# Reshaping a minibinder against a phage DUF7273 protein

The target was a DUF7273 domain-containing protein from Caudoviricetes, the tailed phages. The sequence used may represent a single domain.

Target sequence: MSFHGTEHDARHDISNELWTVSELLDAEGNASAARDARDAAVNVAHGVISVNRGIKAICKYENLLEGN

Starting binder, 85 residues: MIVEELKKAMEELKEAMAKEDPDPKDIRKAIKKVRKAARELFEEYENTDDPKAKSFLMSLFHQAVSLKIQGEKILLALKKKEKKQ

The predicted pose of the binder on its target:
Amino acid sequence: MSFHGTEHDARHDISNELWTVSELLDAEGNASAARDARDAAVNVAHGVISVNRGIKAICKYENLLEGN
Amino acid sequence: MIVEELKKAMEELKEAMAKEDPDPKDIRKAIKKVRKAARELFEEYENTDDPKAKSFLMSLFHQAVSLKIQGEKILLALKKKEKKQ
Repeated sequence: MSFHGTEHDARHDISNELWTVSELLDAEGNASAARDARDAAVNVAHGVISVNRGIKAICKYENLLEGN
Repeated sequence: MIVEELKKAMEELKEAMAKEDPDPKDIRKAIKKVRKAARELFEEYENTDDPKAKSFLMSLFHQAVSLKIQGEKILLALKKKEKKQ
């Protein structure tokens, strides 16, 4: 049975955004942060870290992108 | 009200993305507004007990994140375009 809870949808949403942010970090030349963002995306998708922790990670990476 | 704040920020992001020659600074600015409001809306989701209210808030959160991803993909395309110069 497919799981369709709202928490499941939020997890996929945040994981997808982390992956997209990782591509932006790679394009800016920050490979270390890009790898970290991809690890966070996998961890959010698998439930290793919470949706809220994923949101905070996105804020961190977007701040790095602004600092360029 | 956070729902109205998020909807206004999402409209701003849609407008920035729809321009014929989108400015990445405008898109980043709008993404920041959506991010701030969506984070506050997620906090409301966590603090709300009514199942119908929780479902509504999560649906709006999903829409907001989907829109941010679209904007971020445009930023990526624009960055690649800059590198050709």

The target's site was mostly helical, with hydrophobic residues such as Ile14, Val21, Leu24 and Ile55 among acidic ones such as Asp13, Glu17 and Glu62. The binder faced it with helix 2 (including positions 28 to 46) and helix 3 (including 58 to 83). All structures and outcomes here were computed, not measured.

## Round 1: I31L/F42G/E46D/L76Q

Binder Phe42 rested on target Val51, Asn52 and Ile55, and binder Leu76 on target Glu23 and Leu24. Binder Ile31 and Glu46 grazed target Glu62 and Asn52, respectively.

With these changes, binding would probably be severely compromised, so the starting design stayed. No reliable pose emerged, though losing the phenylalanine ring plausibly removed important packing.

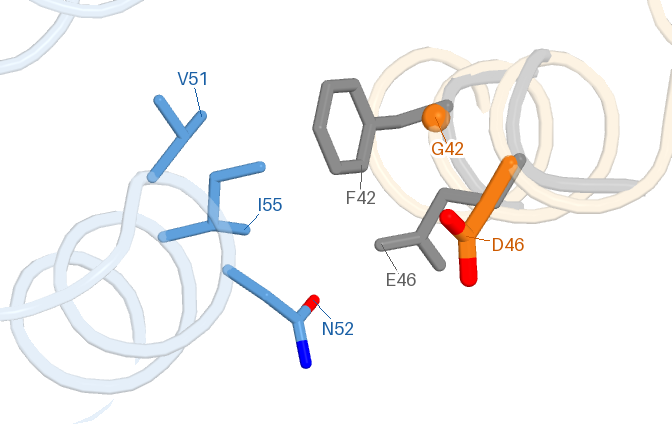
F42G/E46D overlaid on the earlier pose near target Val51, Asn52 and Ile55, with old side chains gray, new ones orange and target residues blue. Throughout, dashed lines are the polar contacts of just the one model drawn; the text goes by what most predictions agree on, which may be fewer bonds.

## Round 2: Y45N/F61K/I69R

Binder Phe61 lay against target Ala10, Ile14 and Ile55, and binder Ile69 against target Asn16 and Glu17. Binder Tyr45 brushed target Thr6 and Glu7.

The interface was predicted to become much weaker, and the variant was dropped. It could not be placed confidently, but lysine's charge likely suited the hydrophobic patch poorly.

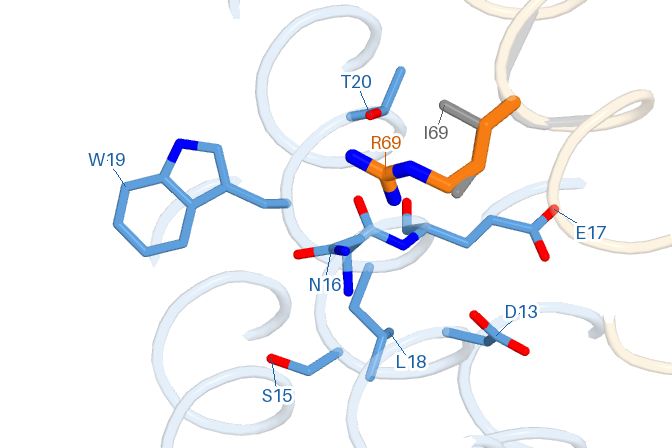
I69R overlaid on the earlier pose near target Asn16, Glu17 and Thr20.

## Round 3: R39L/Y45L/L76Y

Binder Arg39 touched target Ile55, near the similarly charged Lys56. Binder Tyr45 skimmed target Thr6, and binder Leu76 covered target Glu23 and Leu24.

Swapped into the running best, these changes impaired predicted binding and were rejected. Leucine at 39 retained target Ile55, and tyrosine at 76 met target Leu24 and Ala27. Binder Phe42 traded target Asn52 for Ala10. These shifts offered no clear explanation.

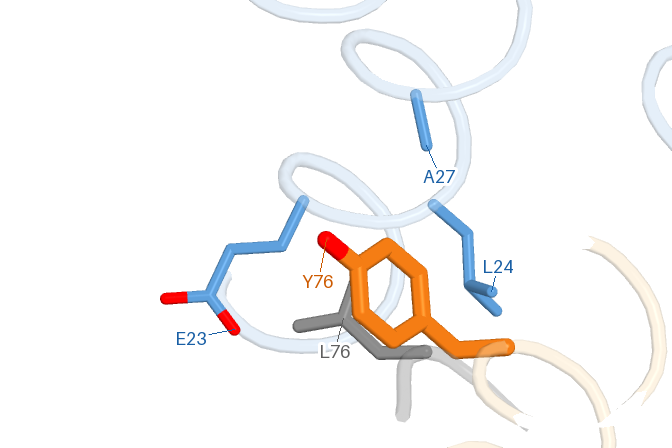
L76Y beside target Glu23, Leu24 and Ala27.

## Round 4: R35Y/L75K/K83M

Binder Arg35 touched target Cys59 and formed a salt bridge with Glu62. Binder Leu75 grazed target Leu24, and binder Lys83 hydrogen-bonded to the target's Ala27 backbone.

The predicted outcome was a large loss of affinity, so nothing was kept. Without a trustworthy pose, the cause stayed unclear.

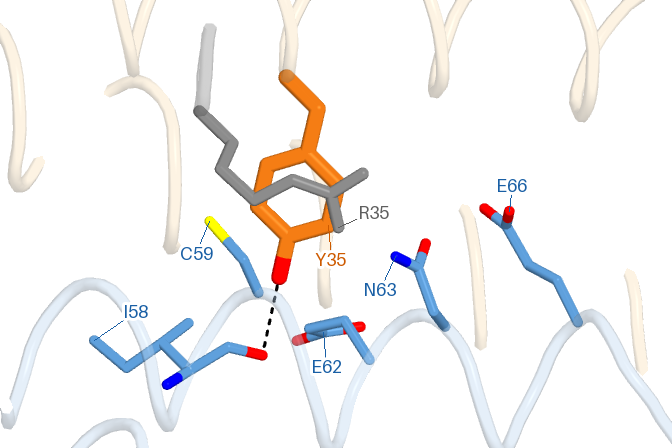
R35Y beside target Cys59 and Glu62.

## Round 5: R39K/Y45F/E46R/L76E

Binder Arg39 and Leu76 leaned on target Ile55 and Leu24, respectively, while binder Tyr45 and Glu46 made only glancing contact.

Carrying these changes, the binder was expected to attach far less firmly and was discarded. No dependable pose resulted, but glutamate at 76 may have been repelled by target Glu23.

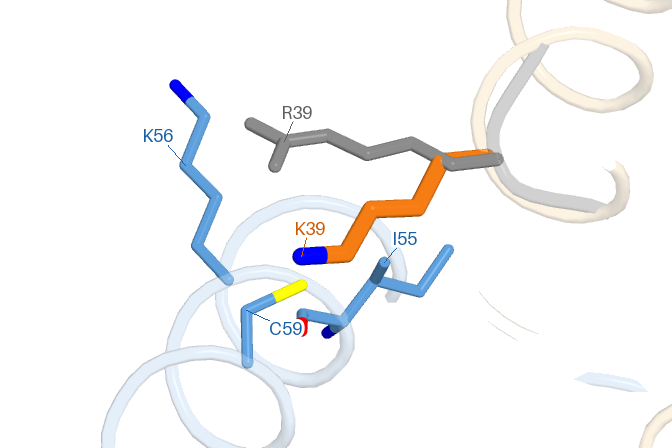
R39K overlaid on the earlier pose near target Ile55, Lys56 and Cys59.

## Round 6: M58N/F61L/V65D/E72T

Binder Met58 and Phe61 shared target Ala10. Binder Val65 touched target Asp13, and binder Glu72 touched target Glu17 and Leu24.

Severe impairment was the prediction, and the starting design remained. The pose was uncertain, but aspartate beside target Asp13 and reduced hydrophobic bulk were both plausible costs.

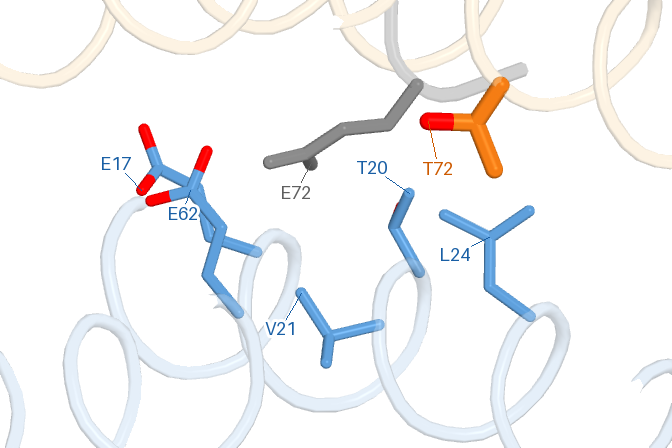
E72T beside target Glu17, Leu24 and Glu62.

## Round 7: R35A/F42Y/M58H/K81A

Binder Arg35 paired with target Glu62, and binder Phe42 covered target Val51, Asn52 and Ile55. Binder Met58 touched target Thr6 and Ala10, while binder Lys81 had no stable partner.

With these changes, binding would probably be improved, and the variant became the running best. Tyrosine kept the ring's contacts and added target Ala10, whereas alanine at 35 and histidine at 58 touched only lightly. Binder Lys68 gained a salt bridge to target Glu62, perhaps compensating for the lost arginine. No single change could be credited.

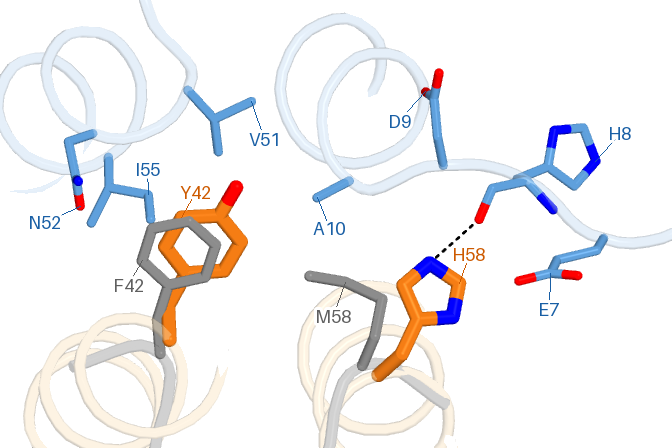
F42Y/M58H beside target Asp9, Ala10, Val51 and Ile55.

## Round 8: I31V/R39E/E72D

Binder Ile31 grazed target Glu62, binder Arg39 touched target Ile55, and binder Glu72 sat near the target's acidic Glu17 and Glu62.

The modelled interface became neither clearly stronger nor weaker, so the running best stood. Glutamate at 39 formed a salt bridge with target Lys56, but aspartate at 72 still faced like charges. Binder Tyr42 and Phe61 lost target Ala10, possibly offsetting the new bridge.

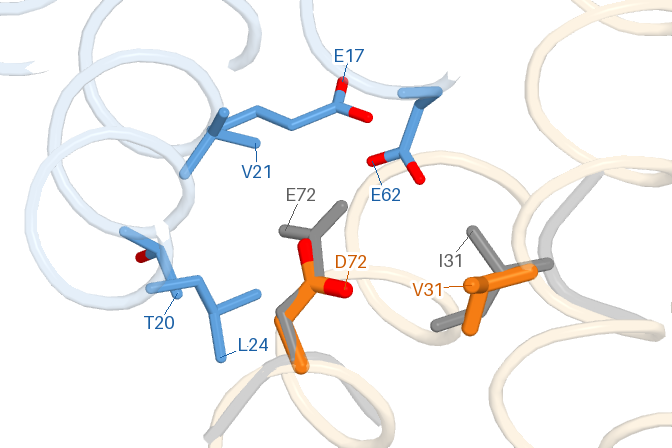
E72D/I31V beside target Glu17, Thr20, Leu24 and Glu62.

## Round 9: A35T/E72L/K83L

Binder Ala35 scarcely reached target Glu62, and binder Glu72 still lay near target Glu17 and Glu62. Binder Lys83 bonded to the target's Ala27 backbone.

These changes boosted predicted binding and were carried into the running best. Leucine at 72 settled on target Thr20 and Val21, while threonine touched target Cys59 and hydrogen-bonded to Glu62. Binder Tyr45 and His58 gained hydrogen bonds to target Thr6, although position 83 lost its bond and binder Lys32 lost target Glu66. Relief of charge repulsion at 72 likely helped, but was not tested alone.

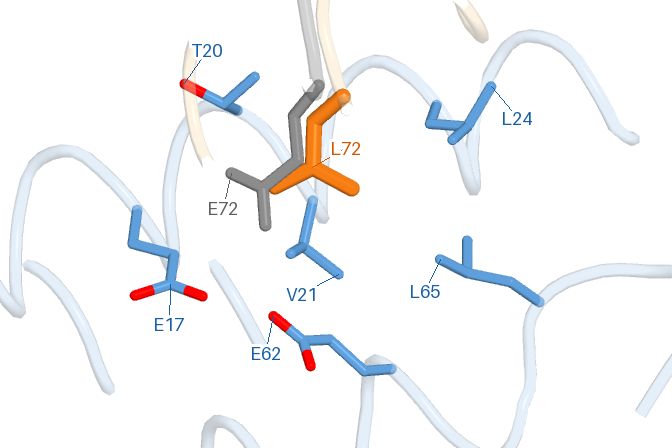
E72L beside target Glu17, Thr20, Val21 and Glu62.

## Round 10: E46D/I69Y/L72F/L75I

Binder Glu46 now hydrogen-bonded to target Asn52. Binder Ile69, Leu72 and Leu75 lined the target helix from Asn16 to Leu24.

A large loss of affinity was predicted, and the changes were rejected. The shorter aspartate lost the hydrogen bond, tyrosine exchanged target Glu17 for Thr20, and phenylalanine spread more widely. Binder Lys79 lost its bridge to target Glu66, so the neighbouring rings together may have displaced helix 3.

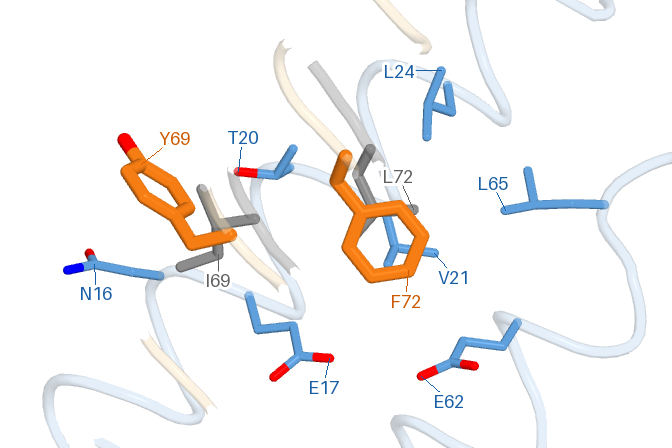
L72F/I69Y beside target Asn16, Glu17, Thr20 and Val21.

## Round 11: I31V/F61L/K73G/K79G

Binder Phe61 covered target Ile14 and Ile55. Binder Lys79 touched target Ala27 and Glu28 and paired with Glu66, while binder Ile31 and Lys73 were peripheral.

This variant was expected to attach far less firmly and was dropped. Positions 61, 73 and 79 held no steady contact. Leucine probably could not reach as far as the ring, and the glycines may have loosened the helix.

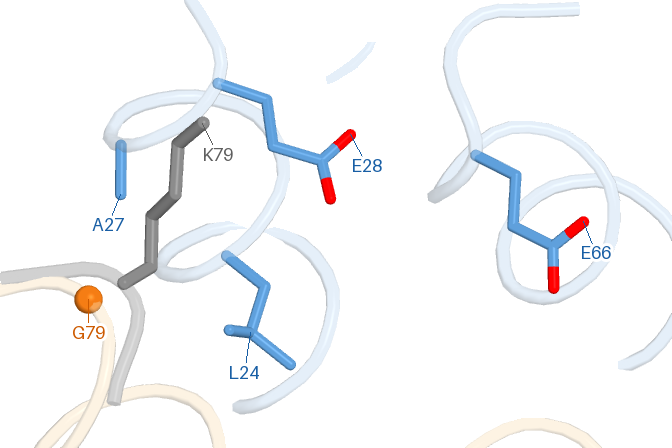
K79G beside target Ala27, Glu28 and Glu66.

## Round 12: I69V/L72Q/L75V/L76A

Binder Ile69, Leu72, Leu75 and Leu76 formed a hydrophobic strip along the target, from Asn16 to Leu24.

The prediction was heavy impairment, leaving the running best in place. Glutamine hydrogen-bonded to target Glu17 but left Thr20 and Val21, and the smaller residues at 75 and 76 largely released target Leu24. Lost packing probably outweighed the new polar contacts.

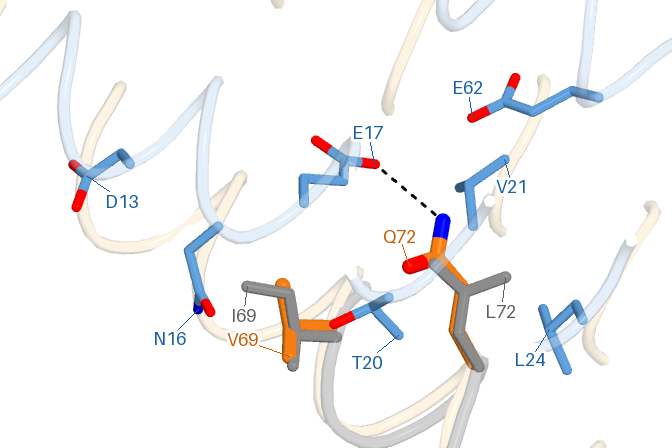
L72Q/I69V beside target Asn16, Glu17, Val21 and Leu24.

## Round 13: K32P/Y45E/K68Y/K79N

Binder Lys68 and Lys79 formed salt bridges with target Glu17 and Glu66, respectively. Binder Tyr45 bonded to target Thr6, and binder Lys32 brushed target Asn63 and Asn68.

With these changes, binding would probably be badly compromised, so none was kept. No convincing pose appeared. Removing positive charges opposite an acidic surface and putting proline in a helix were both likely liabilities.

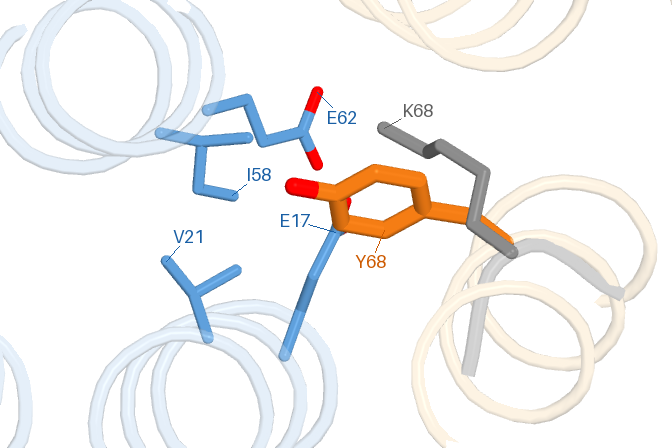
K68Y overlaid on the earlier pose near target Glu17 and Glu62.

## Round 14: R28K/L72F/L76Y

Binder Arg28 bonded to the target's Glu66 backbone. Binder Leu72 covered target Thr20 and Val21, and binder Leu76 covered target Glu23 and Leu24.

The predicted interface was about equally strong, and the running best stayed. Lysine bonded to the target's Leu65 backbone instead, phenylalanine retained target Val21, and tyrosine added target Ala27. Rings thus seemed tolerable here, suggesting that L72F alone did not explain round 10.

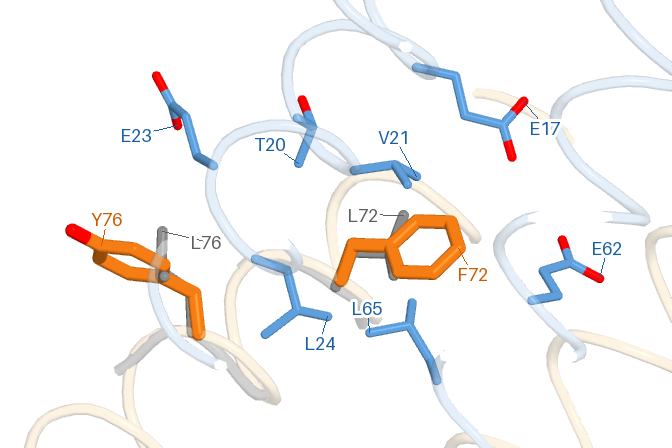
L72F/L76Y beside target Glu17, Val21, Glu23 and Leu24.

## Round 15: K32I/Y42H/V65P

Binder Tyr42 rested on target Val51 and Ile55, and binder Val65 on target Asp13. Binder Lys32 skimmed target Asn63.

Swapped in, these changes sharply impaired modelled binding and were discarded. Histidine lost target Val51, and binder Tyr45, Glu46 and His58 lost their hydrogen bonds. Proline still touched target Asp13 but may have distorted helix 3.

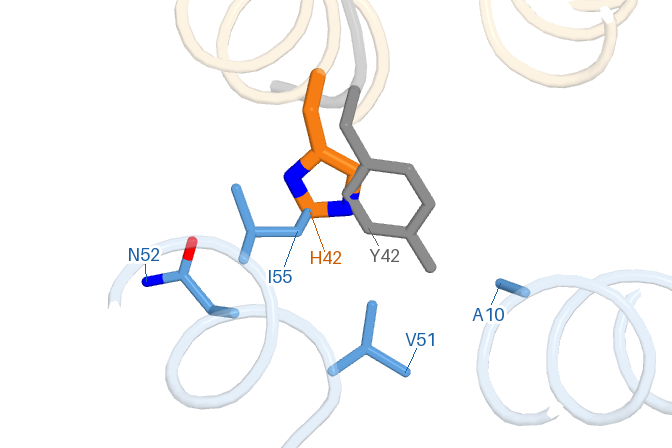
Y42H beside target Val51 and Ile55.

## Round 16: V65I/K79P/L83V

Binder Val65 touched target Asp13, and binder Lys79 engaged target Ala27, Glu28 and Glu66. Binder Leu83 just reached target Ala27.

Predicted affinity fell steeply, and the running best remained. Isoleucine added target Ile14, but positions 79 and 83 disengaged. Proline probably cost helix stability as well as the salt bridge.

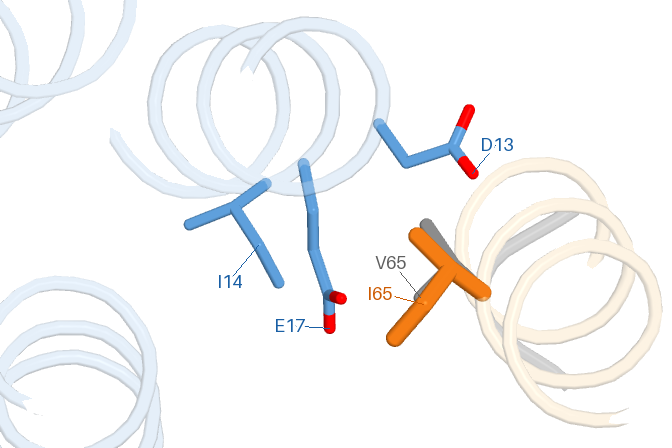
V65I beside target Asp13, Ile14 and Glu17.

## Round 17: R28W/R39I/L72H/L76M

Binder Arg28 held the target's Glu66 backbone, and binder Arg39 touched target Ile55 and Lys56. Binder Leu72 and Leu76 covered target Thr20, Val21, Glu23 and Leu24.

Carrying these changes, the binder was expected to attach less firmly and was set aside. Tryptophan packed broadly, and histidine hydrogen-bonded to target Glu17 and Glu62. However, target Glu66 lost its backbone bond and its bridge to binder Lys79, which may have outweighed the added contacts.

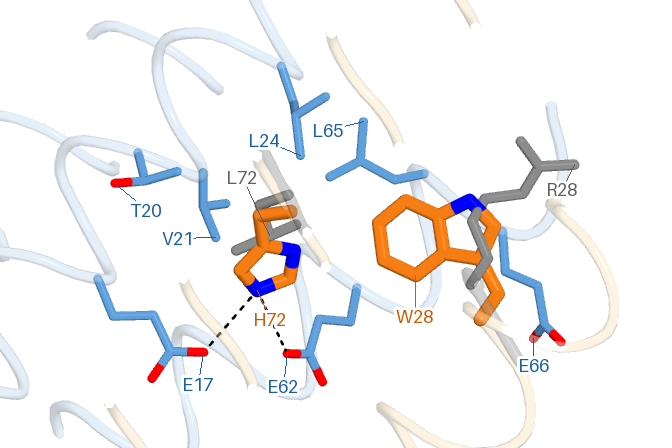
L72H/R28W beside target Glu17, Leu24, Glu62 and Glu66.

## Round 18: T35R/A81E/L83K

Binder Thr35 touched target Cys59 and bonded to Glu62. Binder Leu83 grazed target Ala27, and binder Ala81 had no lasting contact.

Impairment was predicted, so the changes were not kept. Arginine restored the starting salt bridge to target Glu62, and lysine the backbone bond to target Ala27. Meanwhile, binder Arg28 replaced binder Lys79 as the partner of target Glu66. The contacts did not clearly explain the decline.

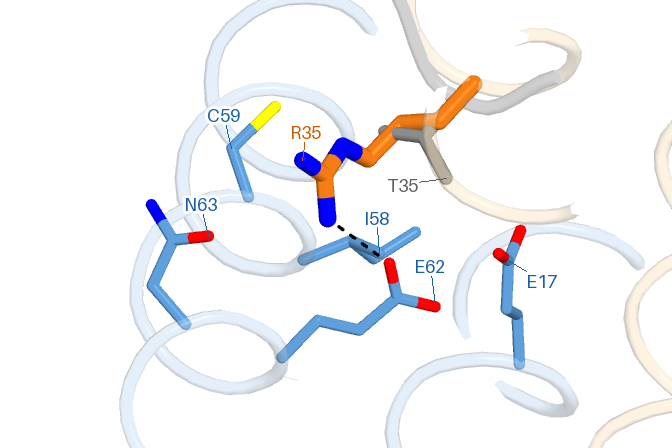
T35R beside target Cys59 and Glu62.

## Round 19: R39I/Y45F/V65L/L76Q

Binder Arg39 touched target Ile55 and Lys56, and binder Tyr45 bonded to target Thr6. Binder Val65 met target Asp13, and binder Leu76 met target Glu23 and Leu24.

With these changes, binding would probably be greatly compromised, and they were rejected. Leucine at 65 added target Ile14, but phenylalanine lacked the hydrogen-bonding hydroxyl, glutamine lost target Glu23, and binder Leu75 left target Leu24. These losses plausibly added up.

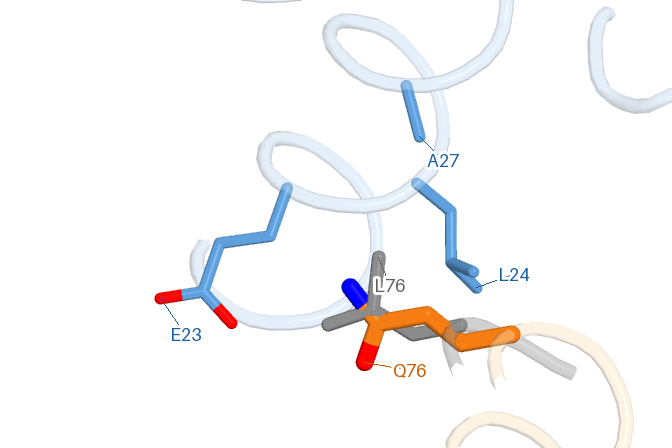
L76Q beside target Glu23, Leu24 and Ala27.

## What this target wants from a binder

The best design overall came from round 9 and differed from the start by R35T/F42Y/M58H/E72L/K81A/K83L.

Final sequence: MIVEELKKAMEELKEAMAKEDPDPKDIRKAIKKVTKAARELYEEYENTDDPKAKSFLHSLFHQAVSLKIQGLKILLALKKAELKQ

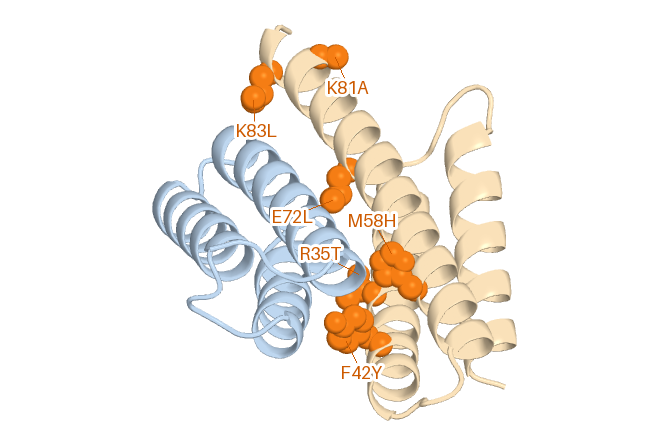
The final complex, with the target pale blue, the binder pale orange and side chains that differ from the start as orange spheres.

Because changes came in groups, preferences at single positions are inferences. The predictions favored large aromatics at binder positions 42 and 61, around target Ile55. They also favored a hydrophobic strip at 65, 69, 72, 75 and 76, with leucine rather than an acid at 72, near target Glu17 and Glu62.

Around that core, they favored lysines at binder 68 and 79, paired with target Glu17 and Glu66, and hydrogen bonds from binder Arg28, Thr35, Tyr45, Glu46 and His58. Binder His62 bonded to target Asp13 but was never varied.

The predictions disfavored designs with proline or glycine in the contacting helices, smaller or charged residues in place of the aromatics, or alanine, glutamine or glutamate at 76. Extra salt bridges and broader packing did not reliably raise predicted affinity when established contacts were lost in exchange.